Mutants of a minibinder against ribosomal protein bS20

The target is small ribosomal subunit protein bS20 from Eubacteriales: MPNIKSSEKRVRSNERKAEHNKRLRSELKTVVKKAINAQEQDLVNKDDVVKEAQKKLDHAVSKGIIHKNTAARRKARIVRTQPLAD

The starting design is a 92-residue minibinder: ELLKLKKKRDIYYLGLHNDYGTLFAIVESEDGEMQEIEIKKKSLKAIILVLKEIVKELREKYGAEEVYADMPPTKENIEIAKALGFEIHIPL

This is the structural model for those sequences.
Amino acid sequence: MPNIKSSEKRVRSNERKAEHNKRLRSELKTVVKKAINAQEQDLVNKDDVVKEAQKKLDHAVSKGIIHKNTAARRKARIVRTQPLAD
Amino acid sequence: ELLKLKKKRDIYYLGLHNDYGTLFAIVESEDGEMQEIEIKKKSLKAIILVLKEIVKELREKYGAEEVYADMPPTKENIEIAKALGFEIHIPL
């Protein structure tokens, strides 16, 4: 027989995991924004910043945090971002 | 009203994400502005109603011209996309 206390523990654990994944998706948004800024400002280290963002997006897909197509769309936006005009 | 986006855009992506039993609708604009909306009732009918309201807000309040389904191509998700009745991109 399933134990009612065991089911309640699983619900609370899943809620914490869901909240953690939500925070991870929010952190990915920040990582993408940083890479976009690096492209727009034509920073000396922009290639390193872009590579790190791509790596984090791929890692998040492997962890099930975001869908594969979401990562692909964000990577494409980073790559095609042009430096801002003076 | 469900959306608190700051900017109006022409293209939006609408997806579903299930985190350990908690269901989110995820709205992302073409320029990366994103919002997550928890869907509390998980019946197919309830999910479709919430997504229809999101699309209505996107079109009426935010000027959306295109809304794409950005979710895994499960049978349920394909039926959801069809129920929304729009130019829907179903990721493979």

The site is rich in lysine and arginine. It spans the target's helical stretches Asn14 to Lys29 and Asn69 to Arg77, plus the loop from Gly64 to His67. All structures and binding outcomes here are predicted rather than measured. Mutations are always in the binder, and each mutant is compared with the working design, the best so far.

Problem: His89, in a loop, grazes target Asn69. What is the binding outcome of His89 to Phe?

Solution: Predicted binding is essentially unchanged, so the starting design stays. Phe89 finds no lasting partner, suggesting that the original contact matters little.

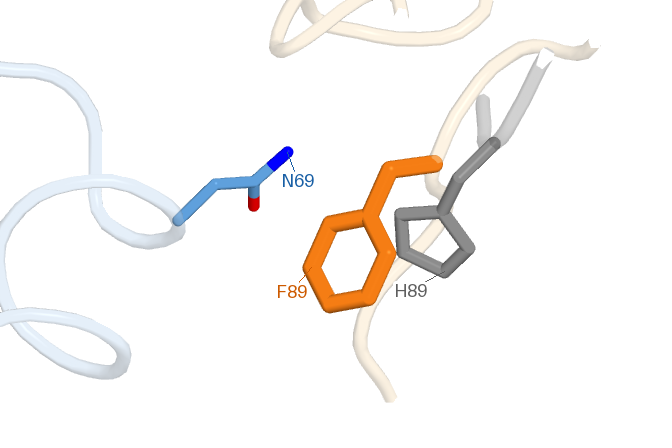
His89 to Phe is shown near target Asn69, with the old side chain gray, the new one orange and target residues blue. Only one of the repeated predictions is pictured each time, with dashes for its possible hydrogen bonds; the text goes by what most predictions agree on, which may be fewer bonds.

Problem: Loop residue Tyr20 rests against target Asn14 and Lys17, and Pro91 against target His67 and Asn69. Should mutating both to Asp weaken binding?

Solution: Yes, it should bind worse, and is set aside. No reliable bound arrangement emerges. Small charged groups may replace the rings' packing poorly, though either mutation could be responsible.

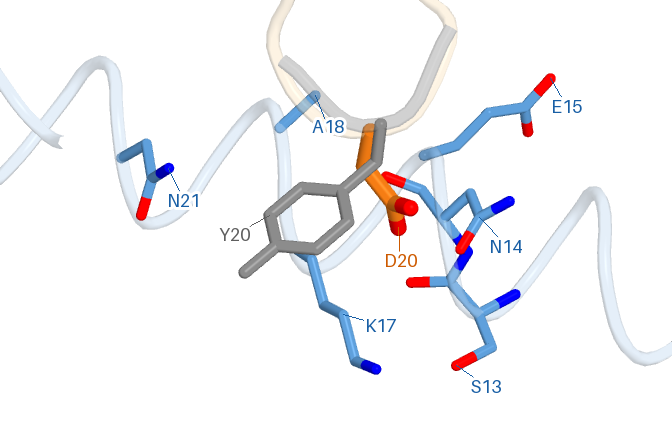
Tyr20 to Asp is overlaid on the earlier pose, near target Asn14, Lys17 and Ala18.

Problem: Val67, in strand 4, has no stable target contact, while loop residue Leu92 brushes target Asn69. With Val67 to Ile and Leu92 to Gln, is binding tightened or loosened?

Solution: Seemingly neither, in the prediction, and neither mutation is kept. Gln92 gains a backbone hydrogen bond to target Lys68 without evident benefit.

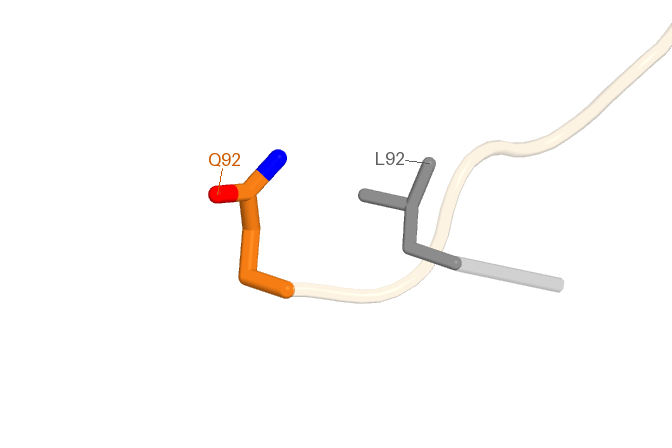
Leu92 to Gln is shown with the old binder overlaid on the new pose and no target residue close enough to draw.

Problem: Asp19, in strand 1, lies against target Ala18 and Asn21, hydrogen-bonds to the latter and forms a salt bridge with target Arg25. Tyr20 touches target Asn14 and Lys17. What follows from Asp19 to Glu with Tyr20 to Ile?

Solution: Predicted binding is impaired, and the mutant is dropped. Its placement is uncertain, but a longer acid or a branched side chain may fit this helix poorly.

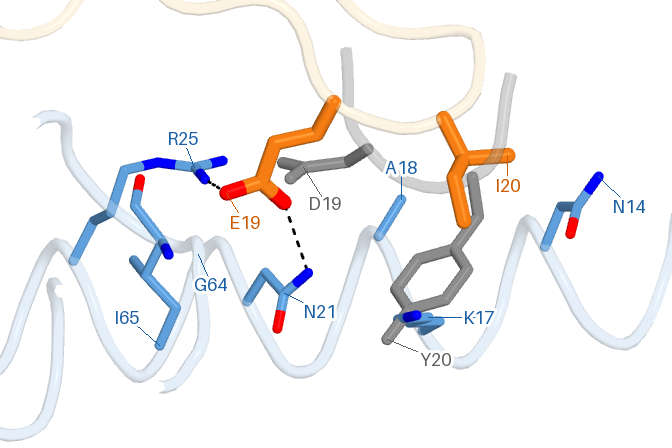
Asp19 to Glu and Tyr20 to Ile appear with target Asn14, Lys17, Asn21 and Arg25.

Problem: His17, in strand 1, hydrogen-bonds to the backbone of target Gly64 and Ile65 and leans on target Ile66. Should His17 to Gln bind worse?

Solution: No, it is expected to bind better, and becomes the working design. Gln17 retains only the bond to target Gly64. A flexible amide may suit this loop, but the contacts alone do not explain the gain.

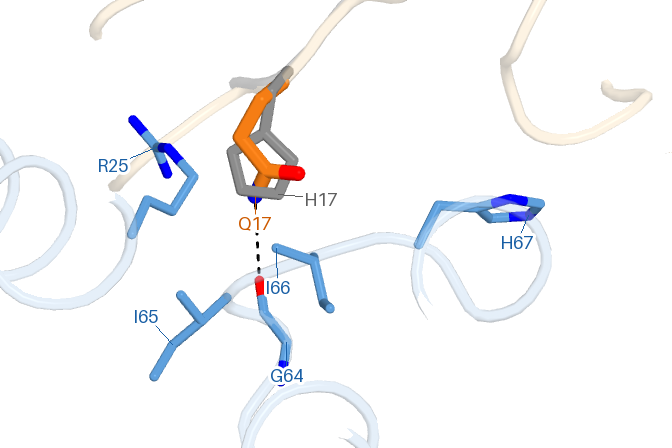
His17 to Gln is shown beside target Gly64, Ile65 and Ile66.

Problem: Loop residues His89 and Leu92 now lack steady target contacts. Does His89 to Tyr with Leu92 to Gln tighten or loosen binding?

Solution: It tightens, by the look of the prediction, and both mutations carry forward. Tyr89 settles against target Arg73, while Gln92 has no regular partner. Aromatic packing on arginine is a plausible cause, though neither mutation is tested alone.

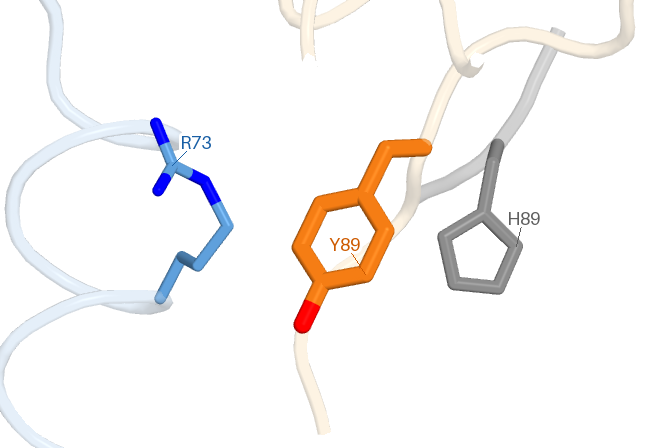
His89 to Tyr is shown beside target Arg73.

Problem: Glu65 and Phe86 sit in loops without persistent target contacts. How does Glu65 to Lys with Phe86 to Ile fare?

Solution: Predicted binding improves greatly, and both join the working design. Neither new residue engages the target, so contacts offer no explanation. An effect on the binder's own fold is possible.

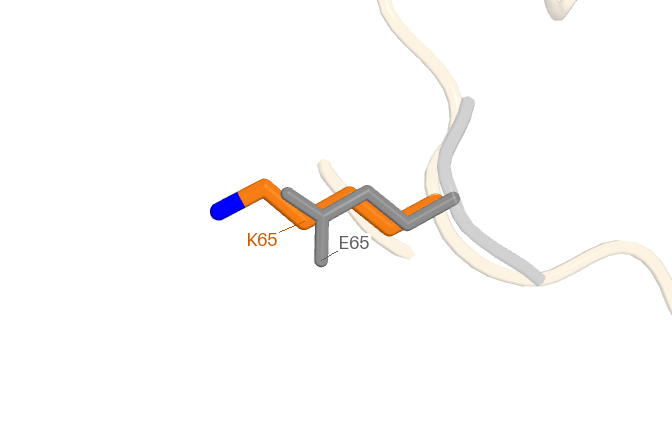
Glu65 to Lys is shown with no target residue near enough to draw.

Problem: Met34, in strand 3, lies against target Lys29, and loop residue Met71 skims target Asn69. Should Met34 to Asp with Met71 to Tyr bind worse?

Solution: Yes, far worse in the prediction, so both methionines stay. Asp34 keeps the packing and adds salt bridges to target Lys29 and Arg74, while Tyr71 grazes target His67 and Asn69. However, binder Glu30 and Asp70 lose hydrogen bonds to target Arg77 and Asn69 respectively, which may outweigh the new charge pairs.

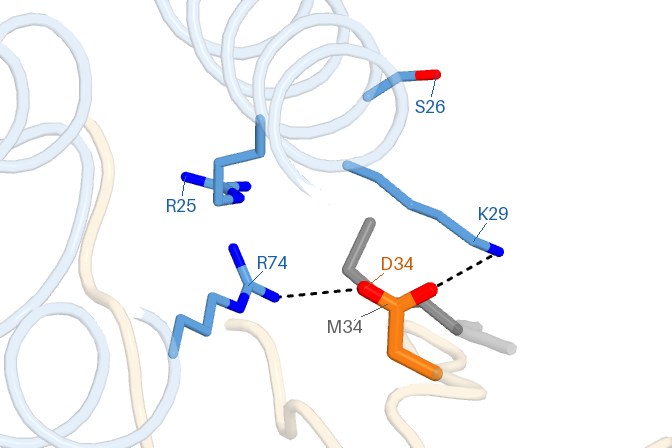
Met34 to Asp appears with target Lys29 and Arg74.

Problem: In strand 1, Leu16 makes a backbone hydrogen bond to target His67, and Gln17 bonds to target Gly64. With Leu16 to Lys and Gln17 to Leu, is binding tightened or loosened?

Solution: Greatly loosened, as modelled, and the pair is discarded. Both bonds vanish, and Leu17 rests on target Arg25. Binder Tyr89 gains a backbone bond to target Asn69, but binder Thr22, Ile26 and Glu36 lose packing contacts, suggesting a shifted interface.

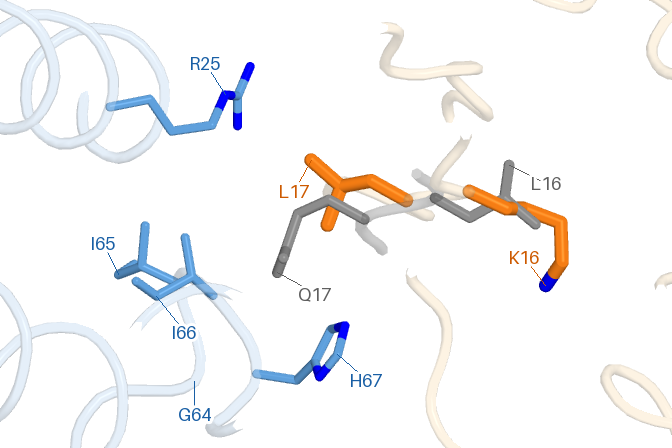
Leu16 to Lys and Gln17 to Leu appear with target Arg25, Gly64 and His67.

Problem: Asp19 engages target Ala18, Asn21 and Arg25. Loop residue Asp70 hydrogen-bonds to target Asn69 and Thr70 and pairs with target Arg73. What comes of Asp19 to Tyr with Asp70 to Asn?

Solution: Predicted binding is severely impaired, so both aspartates stay. The mutant cannot be placed reliably. Removing acids that face arginines probably hurts, though their shares cannot be separated.

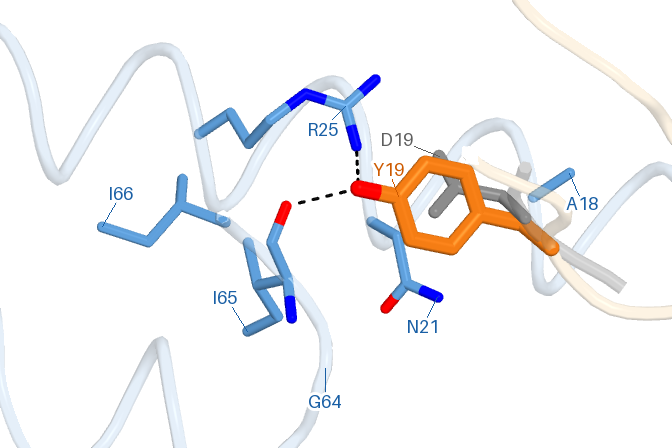
Asp19 to Tyr is shown near target Ala18, Asn21 and Arg25.

Problem: Glu36, in strand 3, touches target Lys22 and forms a salt bridge with target Arg25. Should Glu36 to Asp bind worse?

Solution: Yes, weaker binding is expected, and Glu36 stays. Asp36 preserves both contacts, leaving the cause unclear. Perhaps the shorter side chain reaches its partners less comfortably.

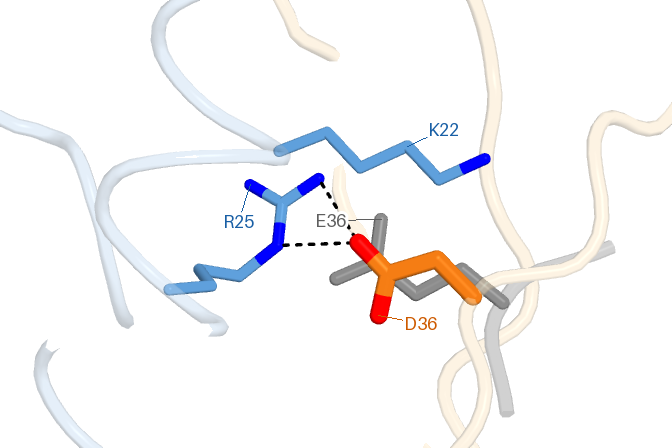
Glu36 to Asp appears with target Lys22 and Arg25.

Problem: Loop residue Lys41 has no regular target partner, while Tyr89 rests on target Arg73. Does Lys41 to Pro with Tyr89 to Phe tighten or loosen binding?

Solution: Apparently neither, as computed, and the working design stands. Pro41 remains unengaged and Phe89 keeps the packing, suggesting that the hydroxyl is dispensable.

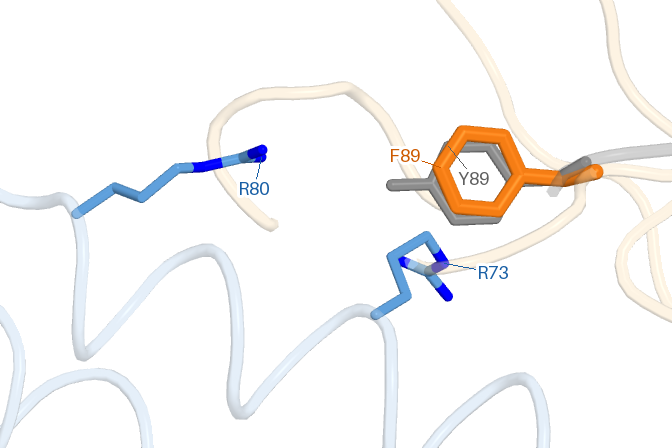
Tyr89 to Phe is shown near target Arg73 and Arg80.

Problem: Loop residue Asp31 makes a backbone hydrogen bond to target Arg77, and Tyr89 contacts target Arg73. What is the outcome of Asp31 to Ala with Tyr89 to Arg?

Solution: Modelled binding is greatly impaired, and neither is kept. Ala31 retains its bond, but Arg89 merely brushes target Asn69, to which binder Asp70 loses its hydrogen bonds. Replacing a ring with a positive charge near an arginine may be the cost.

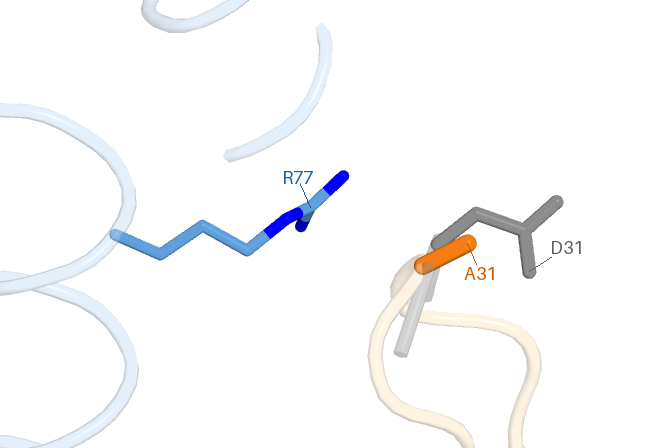
Asp31 to Ala is shown beside target Arg77.

Problem: Phe24, in strand 2, lightly touches target Ala18 and Arg25, and Tyr89 lies on target Arg73. Should Phe24 to Met with Tyr89 to Phe bind worse?

Solution: No, predicted binding is about the same, and the working design stands. Met24 grazes target Arg25 and Phe89 preserves the packing, so little seems lost.

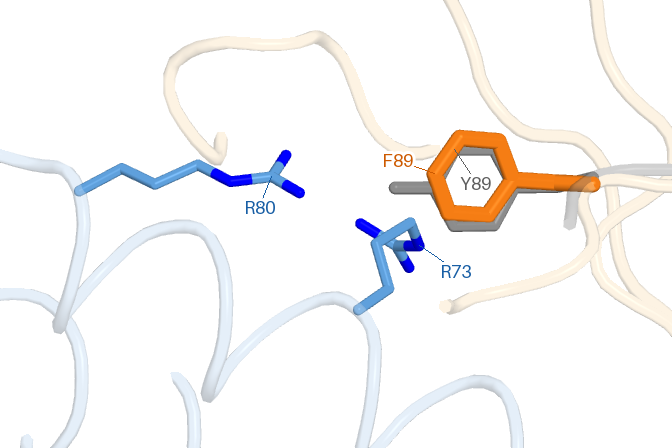
Tyr89 to Phe appears with target Arg73 and Arg80.

Problem: Met34 leans on target Lys29, and Met71 just reaches target Asn69. With Met34 to Glu and Met71 to Ser, is binding tightened or loosened?

Solution: Much loosened, in the prediction, and the mutant is dropped. Glu34 trades its packing for a salt bridge to target Arg74, and Ser71 skims target His67 and Asn69. Binder Tyr89 gains a backbone bond to target Asn69, but binder Leu16, Glu30 and Asp70 lose theirs to the target. Either methionine may help seat the binder.

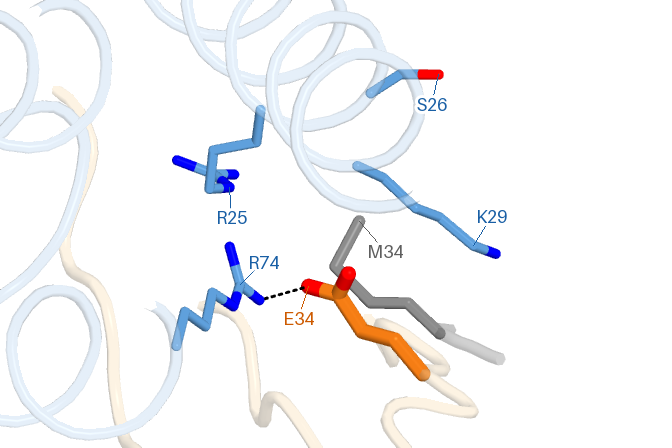
Met34 to Glu is shown near target Lys29 and Arg74.

Problem: Tyr20 lies against target Asn14 and Lys17. How does Tyr20 to Ala affect binding?

Solution: Predicted binding falls sharply, so Tyr20 stays. Ala20 touches the same residues, but a methyl group presumably covers much less of the helix than the ring does.

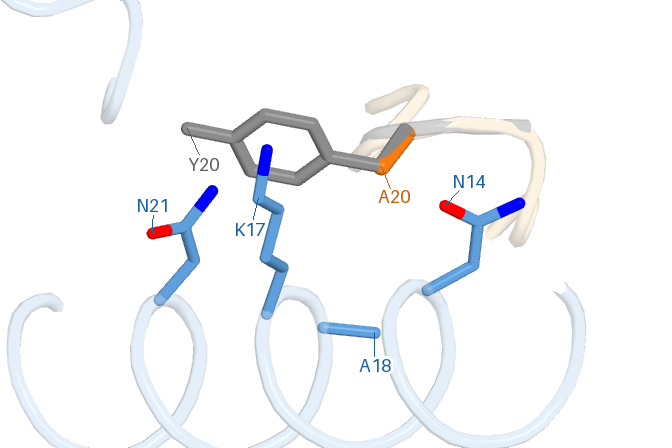
Tyr20 to Ala appears with target Asn14 and Lys17.

Problem: Asp31 has a backbone hydrogen bond to target Arg77. Should Asp31 to Val bind worse?

Solution: No, similar binding is expected, and Asp31 stays. Val31 keeps the bond, which apparently needs no acidic side chain. This points to Tyr89 to Arg as the likelier cause of the earlier loss alongside Asp31 to Ala.

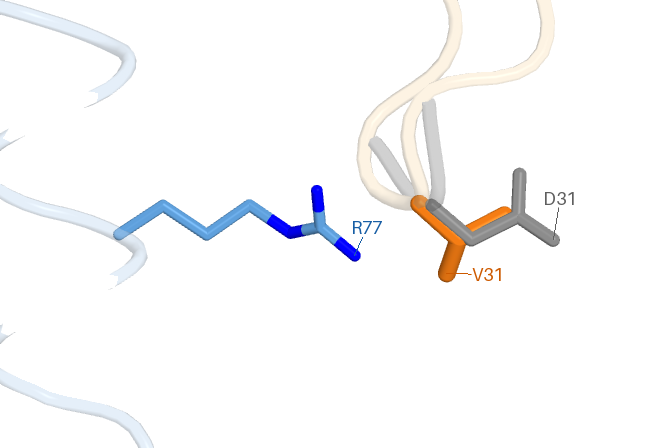
Asp31 to Val is shown beside target Arg77.

The best design overall, predicted to bind far better than the start, carries His17 to Gln, Glu65 to Lys, Phe86 to Ile, His89 to Tyr and Leu92 to Gln: ELLKLKKKRDIYYLGLQNDYGTLFAIVESEDGEMQEIEIKKKSLKAIILVLKEIVKELREKYGAKEVYADMPPTKENIEIAKALGIEIYIPQ

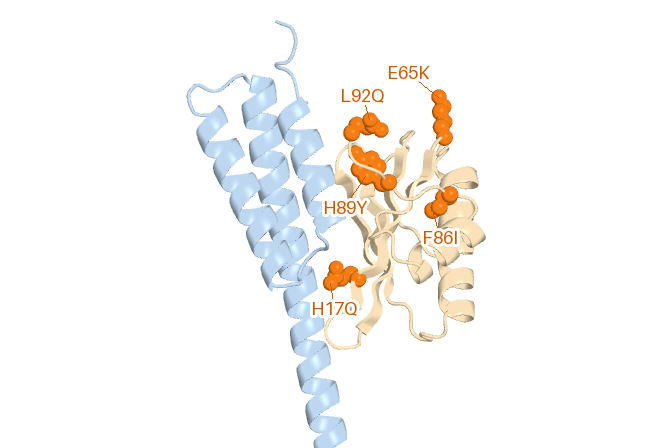
The final complex shows the target in pale blue and the binder in pale orange, with side chains that differ from the start as orange spheres.

The predictions favor a binder that meets this basic surface with well-placed acids: Asp19 and the longer Glu36 at target Arg25, Glu28 at target Arg73 and Arg74, and Asp70 at target Arg73. They also favor rings, with Tyr20 against target Asn14 and Lys17, and Tyr or Phe at binder position 89 against target Arg73. At the target's loop, binder Gln17 is preferred to histidine, beside the backbone bond from binder Leu16. Binder Lys65 and Ile86 help as a pair without steady target contact.

The predictions argue against shrinking binder Tyr20 or Glu36. From paired mutations, they also disfavor Arg89, Lys16 with Leu17, and replacing both Met34 and Met71 in the binder. An added salt bridge is no assurance of better predicted binding when hydrogen bonds elsewhere are lost.